# Edits to a minibinder against a Haloarchaeobius output domain protein

An aspartate on a short helix, with a histidine just before it and a pair of aromatic side chains elsewhere on the same face, marked the binding site. The target was a Halobacterial output domain-containing protein from Haloarchaeobius, possibly a single domain of it, and the binder was an 85-residue minibinder. All structures and changes in binding described here were computed, not measured.

Target sequence: MAVGTSSGRHAHLSAREVETVPADVTALRHVDQLDDEAFDQFRGLVDGDTVNVQPAEEAPFEDGEVIVHTAYYRVTLR

Starting binder: PVVRVVAADHEFALRVFRRDRDGRRRELDDLTVERTGPNRFRATLADGHEVEAEVPLSLLAANGAYSNLVEDEDGNIYSFRFERV

Computed backbone of the complex, before any changes:
Amino acid sequence: MAVGTSSGRHAHLSAREVETVPADVTALRHVDQLDDEAFDQFRGLVDGDTVNVQPAEEAPFEDGEVIVHTAYYRVTLR
Amino acid sequence: PVVRVVAADHEFALRVFRRDRDGRRRELDDLTVERTGPNRFRATLADGHEVEAEVPLSLLAANGAYSNLVEDEDGNIYSFRFERV
């Protein structure tokens, strides 16, 4: 069992297409830079799905990150 | 290898990557890249395999970055990555 505090919080990932990279972007990655887990999640995000990640700290994206893939997708972590 | 592309008075690096079916990612470095149109590029791999991609130069110039993906029939995914130099 974990010693100390273990986060049980969930994060909900979603993405929306944007026309340009926002000035407040936290990170920009090209889709080829995503590992398998992130890539699989991203494919679902592009289809409009919400992805639940637990614990939230293990989410493979940063809130406000933009992924470049034919278009620009801003990822939101809630 | 890096291929240099000029658009809107800016220079961009084009690199080509492959993600195979098991998720392994690597940059392809033994290839020839040809610009086949204003917005179109063709990469020819060492074995003669060709992949083509388009890049909207206005988006590339405005954002300093762009990627296009092409999937082949075996499930390999090729990424044409454009980044400002």

In the starting model, binder strand 7 ran alongside target V68 to T70, and binder helix 1 lay against target Y72. Binder strands 2, 3 and 8 faced the target stretch from H30 to F39, which includes that aspartate, D32. Each variant was built on the running best and compared with it. Edits always refer to the binder.

1. S67A, in strand 7, gave a poorer predicted binder. The serine had hydrogen-bonded to target H30, touched V68 and paired its backbone with that of T70. The alanine variant could not be placed reliably on the target. Alanine can still pair through its backbone, so the missing hydroxyl was the likely cause.

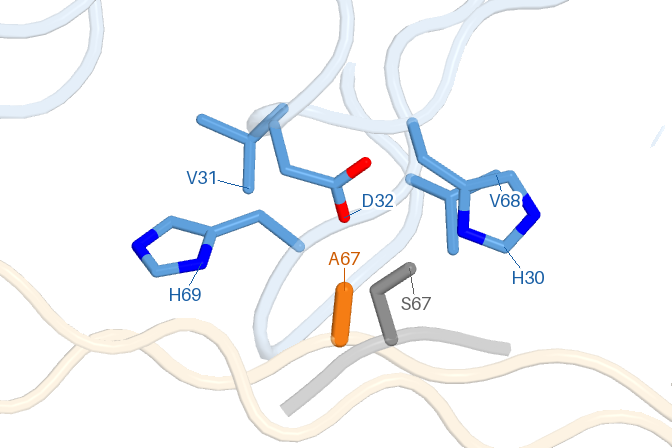
S67A beside target H30, D32, V68 and H69, with the old side chain gray, the new one orange and target residues blue. Here and below, any dashes link polar atoms that lie close in one sampled model; the text follows the consensus of the predictions, so the two can differ.

2. P56D, in a loop, improved predicted binding. Neither residue made lasting contact with the target, so the effect was presumably indirect, perhaps through a more flexible loop. Binder S67 gained hydrogen bonds with target H69, and the backbone of binder N63 bonded to Y72. Meanwhile N63 lost its contact with target T20 and its bond to V21, and binder R19 lost its bond to V31. This variant became the running best.

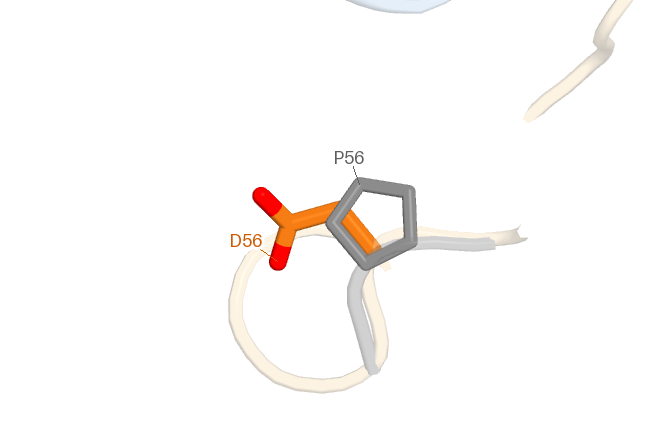
P56D, with the old binder superposed on the new pose and no target residue near enough to draw.

3. R25L, in strand 3, was predicted to be strongly deleterious. The arginine had hydrogen-bonded to the backbone of target D32, Q33 and L34, and with leucine no dependable complex emerged. Exposed backbone carbonyls suit a long hydrogen-bond donor, a role that a hydrocarbon side chain cannot fill.

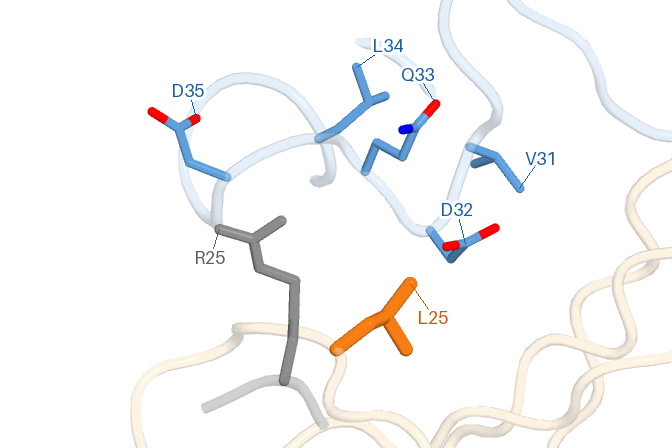
R25L overlaid on the earlier pose, beside target V31 to D35.

4. R19H/E83T, in strands 2 and 8, greatly reduced predicted binding. R19 had bonded to the backbone of target L34 and rested against F39, while E83 had bonded to target H30. The variant's placement was uncertain. Both side chains were shortened and may have fallen short of their partners, but this variant could not separate their effects.

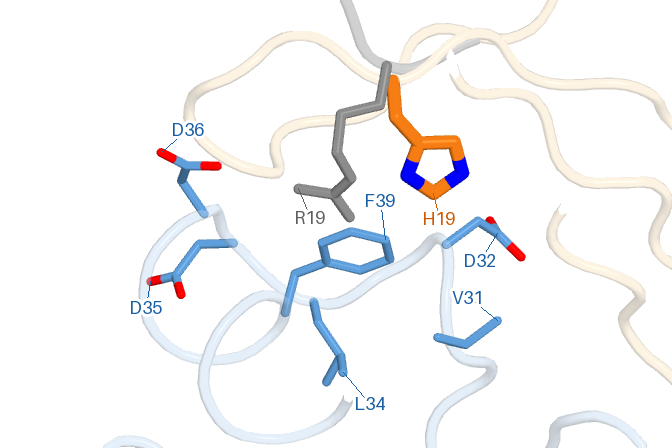
R19H overlaid on the earlier pose, near target V31, L34, D36 and F39.

5. Y66V, in strand 7, had a large negative predicted effect. The tyrosine had lain against target T70, and the valine variant yielded no trustworthy binding geometry. The broad ring may have covered T70 or supported the binder's own strand in a way that a small branched side chain could not.

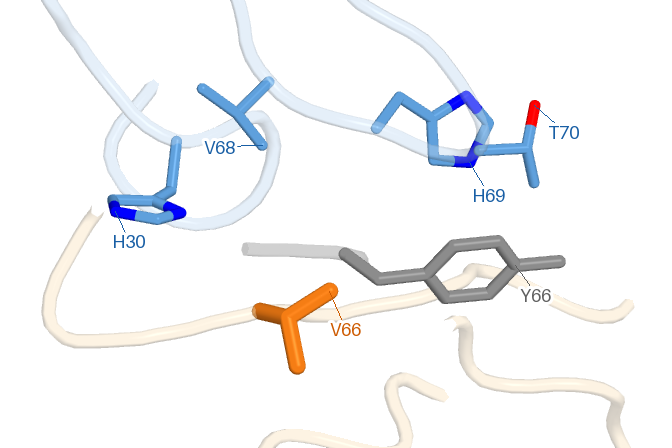
Y66V near target H30, V68, H69 and T70.

6. E83T alone left predicted binding essentially unchanged. The glutamate's hydrogen bond to target H30 disappeared, and threonine only grazed the ring. That bond therefore seemed dispensable, which pointed to R19H as the main cause of the loss in variant 4. The edit was not kept.

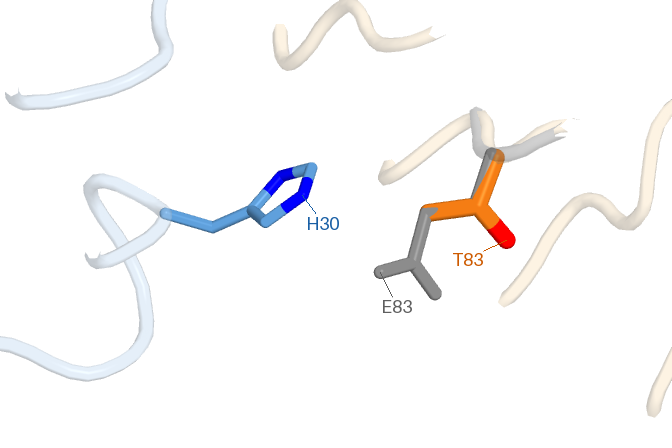
E83T next to target H30.

7. F17L/N63T, in strand 2 and helix 1, was predicted to be neutral. Leucine touched target D32 as phenylalanine had. Threonine, like asparagine, lay against target Y72 and bonded to it through the binder backbone, an interaction that needs no particular side chain. The running best stayed the same.

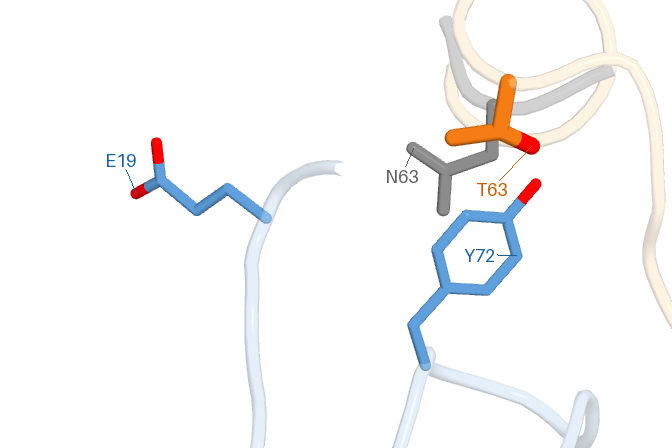
N63T with target E19 and Y72.

8. S79N/R81H, both in strand 8, gave a much poorer predicted binder. S79 had hydrogen-bonded to target D32, and R81 had formed a salt bridge with it while touching H30 and Q33. The variant had no well-defined position on the target. Disturbed pairing with the D32 carboxylate was a plausible reason, although neither edit could be singled out here.

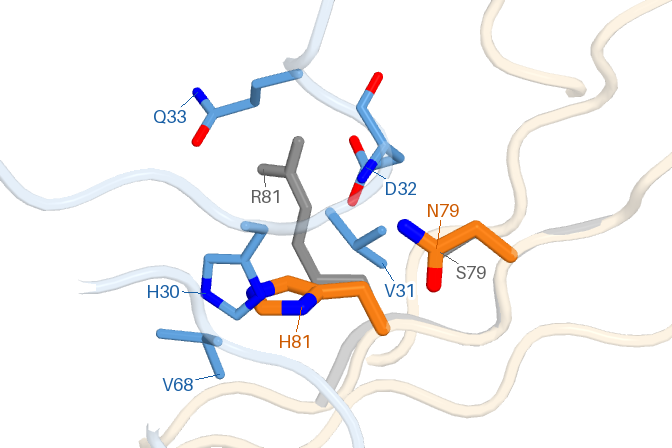
S79N/R81H overlaid on the earlier pose, near target H30, D32 and Q33.

9. V16I/A65V, in strands 2 and 7, was predicted to be beneficial. Position 16 had no persistent target contact before or after. A65 had only skimmed target H30, V68 and Y72, whereas V65 settled against H30 and bonded to Y72 through its backbone. Binder L59 also engaged Y72 and R19 regained its bond to V31, while the N63 backbone bond to Y72 and the S67 bonds to H69 were lost. Better filling by valine may have explained the gain, but it was not tested apart from V16I. Both edits entered the running best.

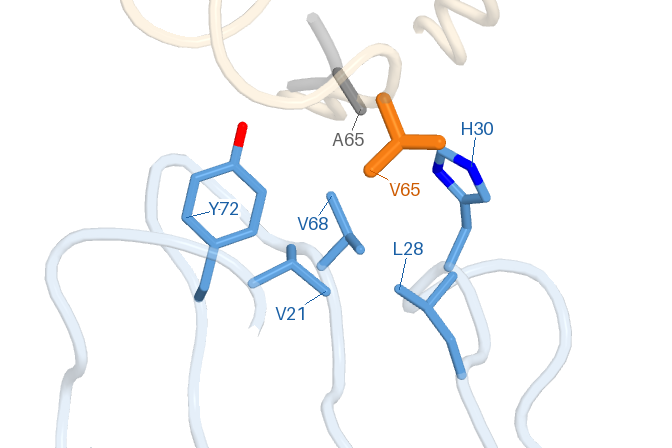
A65V among target V21, L28, H30, V68 and Y72.

10. R19N, in strand 2, sharply reduced predicted binding. The arginine had bonded to the backbone of target V31 and L34 and touched F39, and the asparagine variant could not be docked with confidence. Asparagine and histidine can both donate hydrogen bonds, so this result and variant 4 suggested that arginine's reach, and perhaps its charge, mattered.

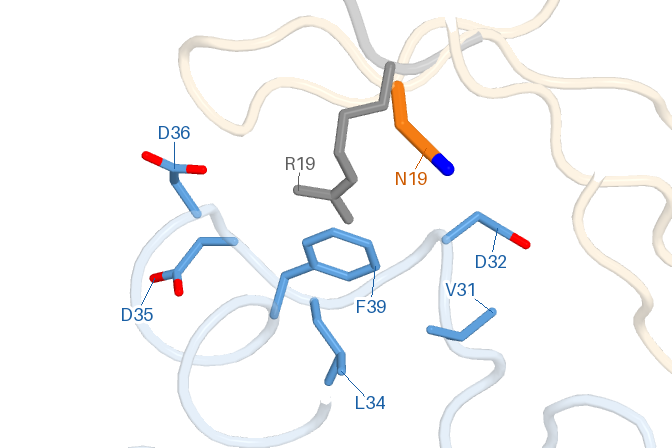
R19N overlaid on the earlier pose, near target V31, L34, D36 and F39.

11. For V65R/R81S, in strands 7 and 8, the predicted effect was strongly negative. R65 took over the salt bridge to target D32 and the contacts with H30 and Q33, while S81 scarcely reached D32. The binder shifted: F17 left D32, and R19 exchanged its bonds to the target backbone for a salt bridge with D36. An arginine supplied from another strand thus seemed unable to preserve the original arrangement.

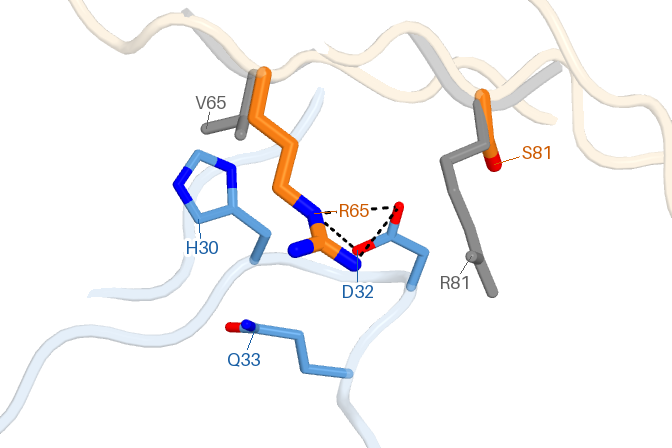
V65R/R81S beside target H30, D32 and Q33, with the old binder superposed on the new pose.

12. R81H alone gave a far poorer predicted binder. No credible complex replaced the one in which arginine had bridged to target D32 and touched H30 and Q33. Histidine is shorter and mostly uncharged, making it a poor substitute opposite a carboxylate. This edit could have accounted for the loss in variant 8, leaving the effect of S79N unknown.

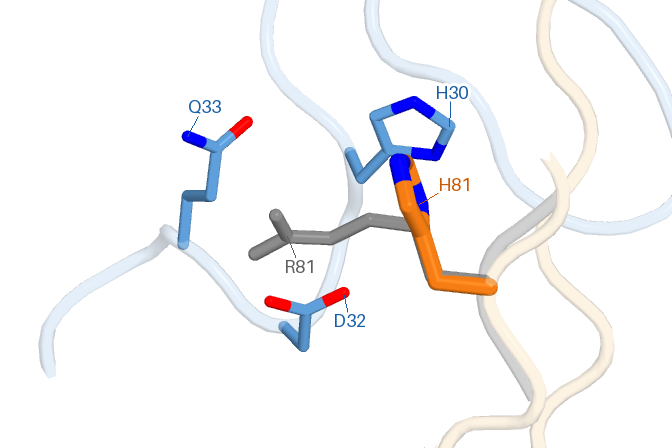
R81H overlaid on the earlier pose, beside target H30, D32 and Q33.

13. R81W was predicted to be highly deleterious. Tryptophan still touched target H30 and Q33 and added a hydrogen bond to H30, but it could not form the salt bridge with D32. Binder R25 bridged to D32 instead, F17 lost contact with it, and R19 left V31 and F39 for D36. Bulk apparently did not replace a well-placed positive charge.

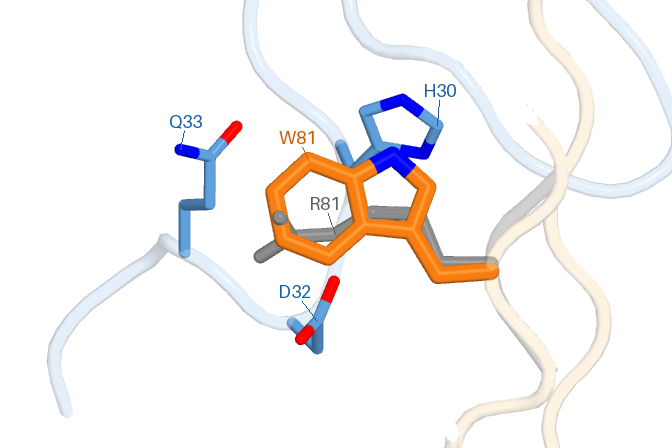
R81W with target H30, D32 and Q33.

14. With R81S alone, predicted binding was greatly reduced. Serine touched target H30 and hydrogen-bonded to D32, yet this neutral bond seemed no substitute for the salt bridge. Binder R19 again left V31 and F39 and paired with D36, and R25 lost its bond to the Q33 backbone. The serine was therefore enough to cause a large loss without the V65R of variant 11.

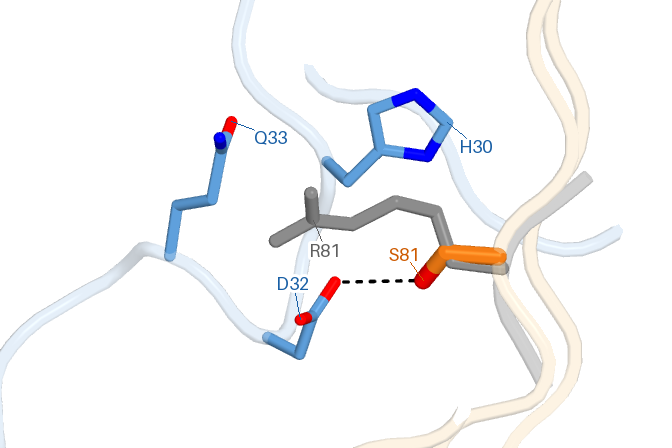
R81S with target H30, D32 and Q33.

15. N68D, in strand 7, had a positive predicted effect. The asparagine had only brushed target T70, whereas the aspartate rested against it. Binder V65 gained contact with target V68, and S67 recovered its bonds to H69, although R19 lost its bond to V31 and S79 its bond to D32. Closer seating of strand 7 may have been responsible, but no salt bridge appeared to explain a preference for the charge. This variant became the running best.

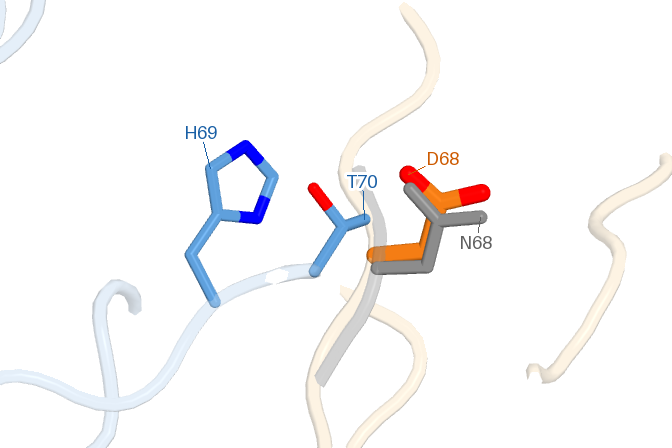
N68D beside target H69 and T70.

16. F82M, in strand 8, gave a much poorer predicted binder. Both residues made only marginal contact with target H30, so direct contacts did not explain the result. Binder S67 lost its bonds to target H69, and the phenylalanine may have been supporting the binder's sheet.

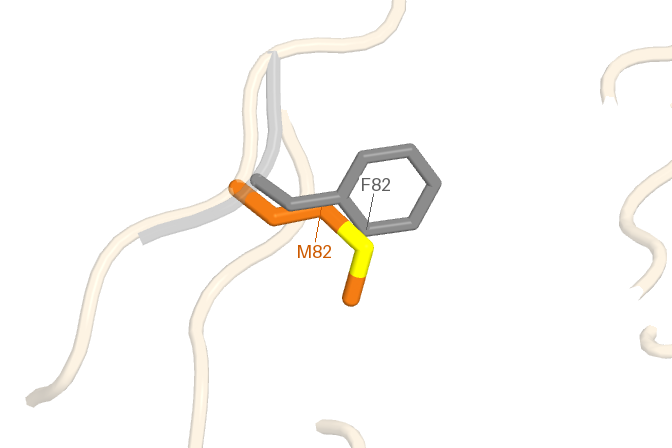
F82M, with no target residue close enough to be shown.

17. H10D/E83D, in strands 2 and 8, was predicted to be neutral. Position 10 stayed clear of lasting target contact, and the shorter D83 kept the hydrogen bond to target H30. Binder S67 lost a backbone bond to H69 without evident cost. Neither edit was carried forward.

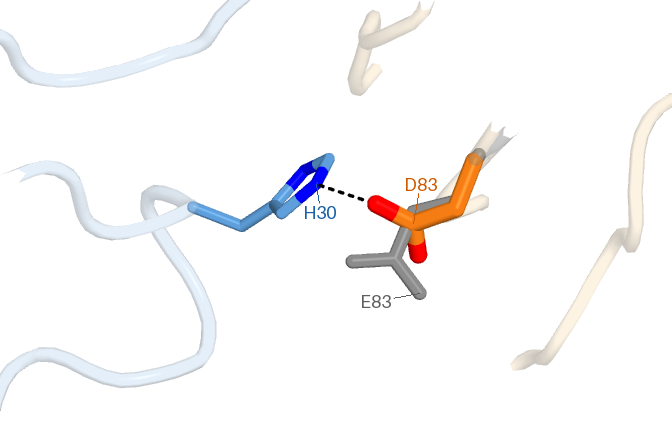
E83D next to target H30.

The best design overall was variant 15, carrying V16I/P56D/A65V/N68D. It was a much better predicted binder than the starting design, and its interface was modelled with confidence.

Final binder: PVVRVVAADHEFALRIFRRDRDGRRRELDDLTVERTGPNRFRATLADGHEVEAEVDLSLLAANGVYSDLVEDEDGNIYSFRFERV

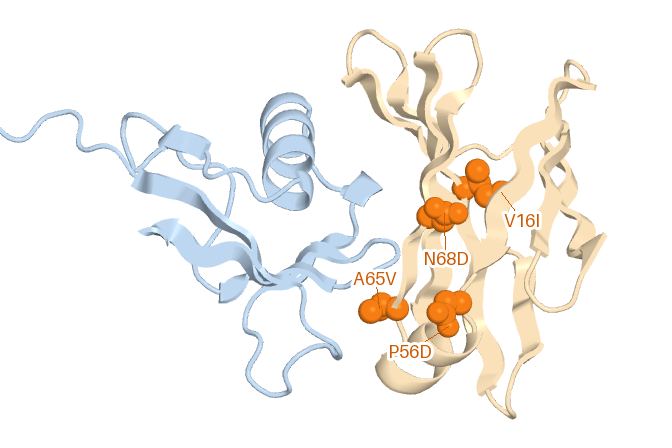
The final complex, with the target pale blue, the binder pale orange and side chains that differ from the start as orange spheres.

Against this target, the predictions favored three binder arginines: R81 to pair with target D32, R19 to reach the L34 backbone and F39, and R25 to bond to the backbone of Q33 and L34. Every replacement tried at these positions, whether polar, aliphatic or aromatic, was strongly disfavored, even when another arginine took over the bridge to D32.

Along binder strand 7, the predictions favored a small hydroxyl side chain at 67 facing target H30, and tyrosine at 66 and aspartate at 68 against T70. Valine at 65, beside target H30 and V68, was favored together with isoleucine at 16. Away from close contact, aspartate was preferred to proline at 56 and phenylalanine to methionine at 82. Positions 10, 17, 63 and 83 tolerated the edits of the neutral variants. The changes the predictions most discouraged were removing any of the three arginines, the S67 hydroxyl, or the aromatic rings at 66 and 82.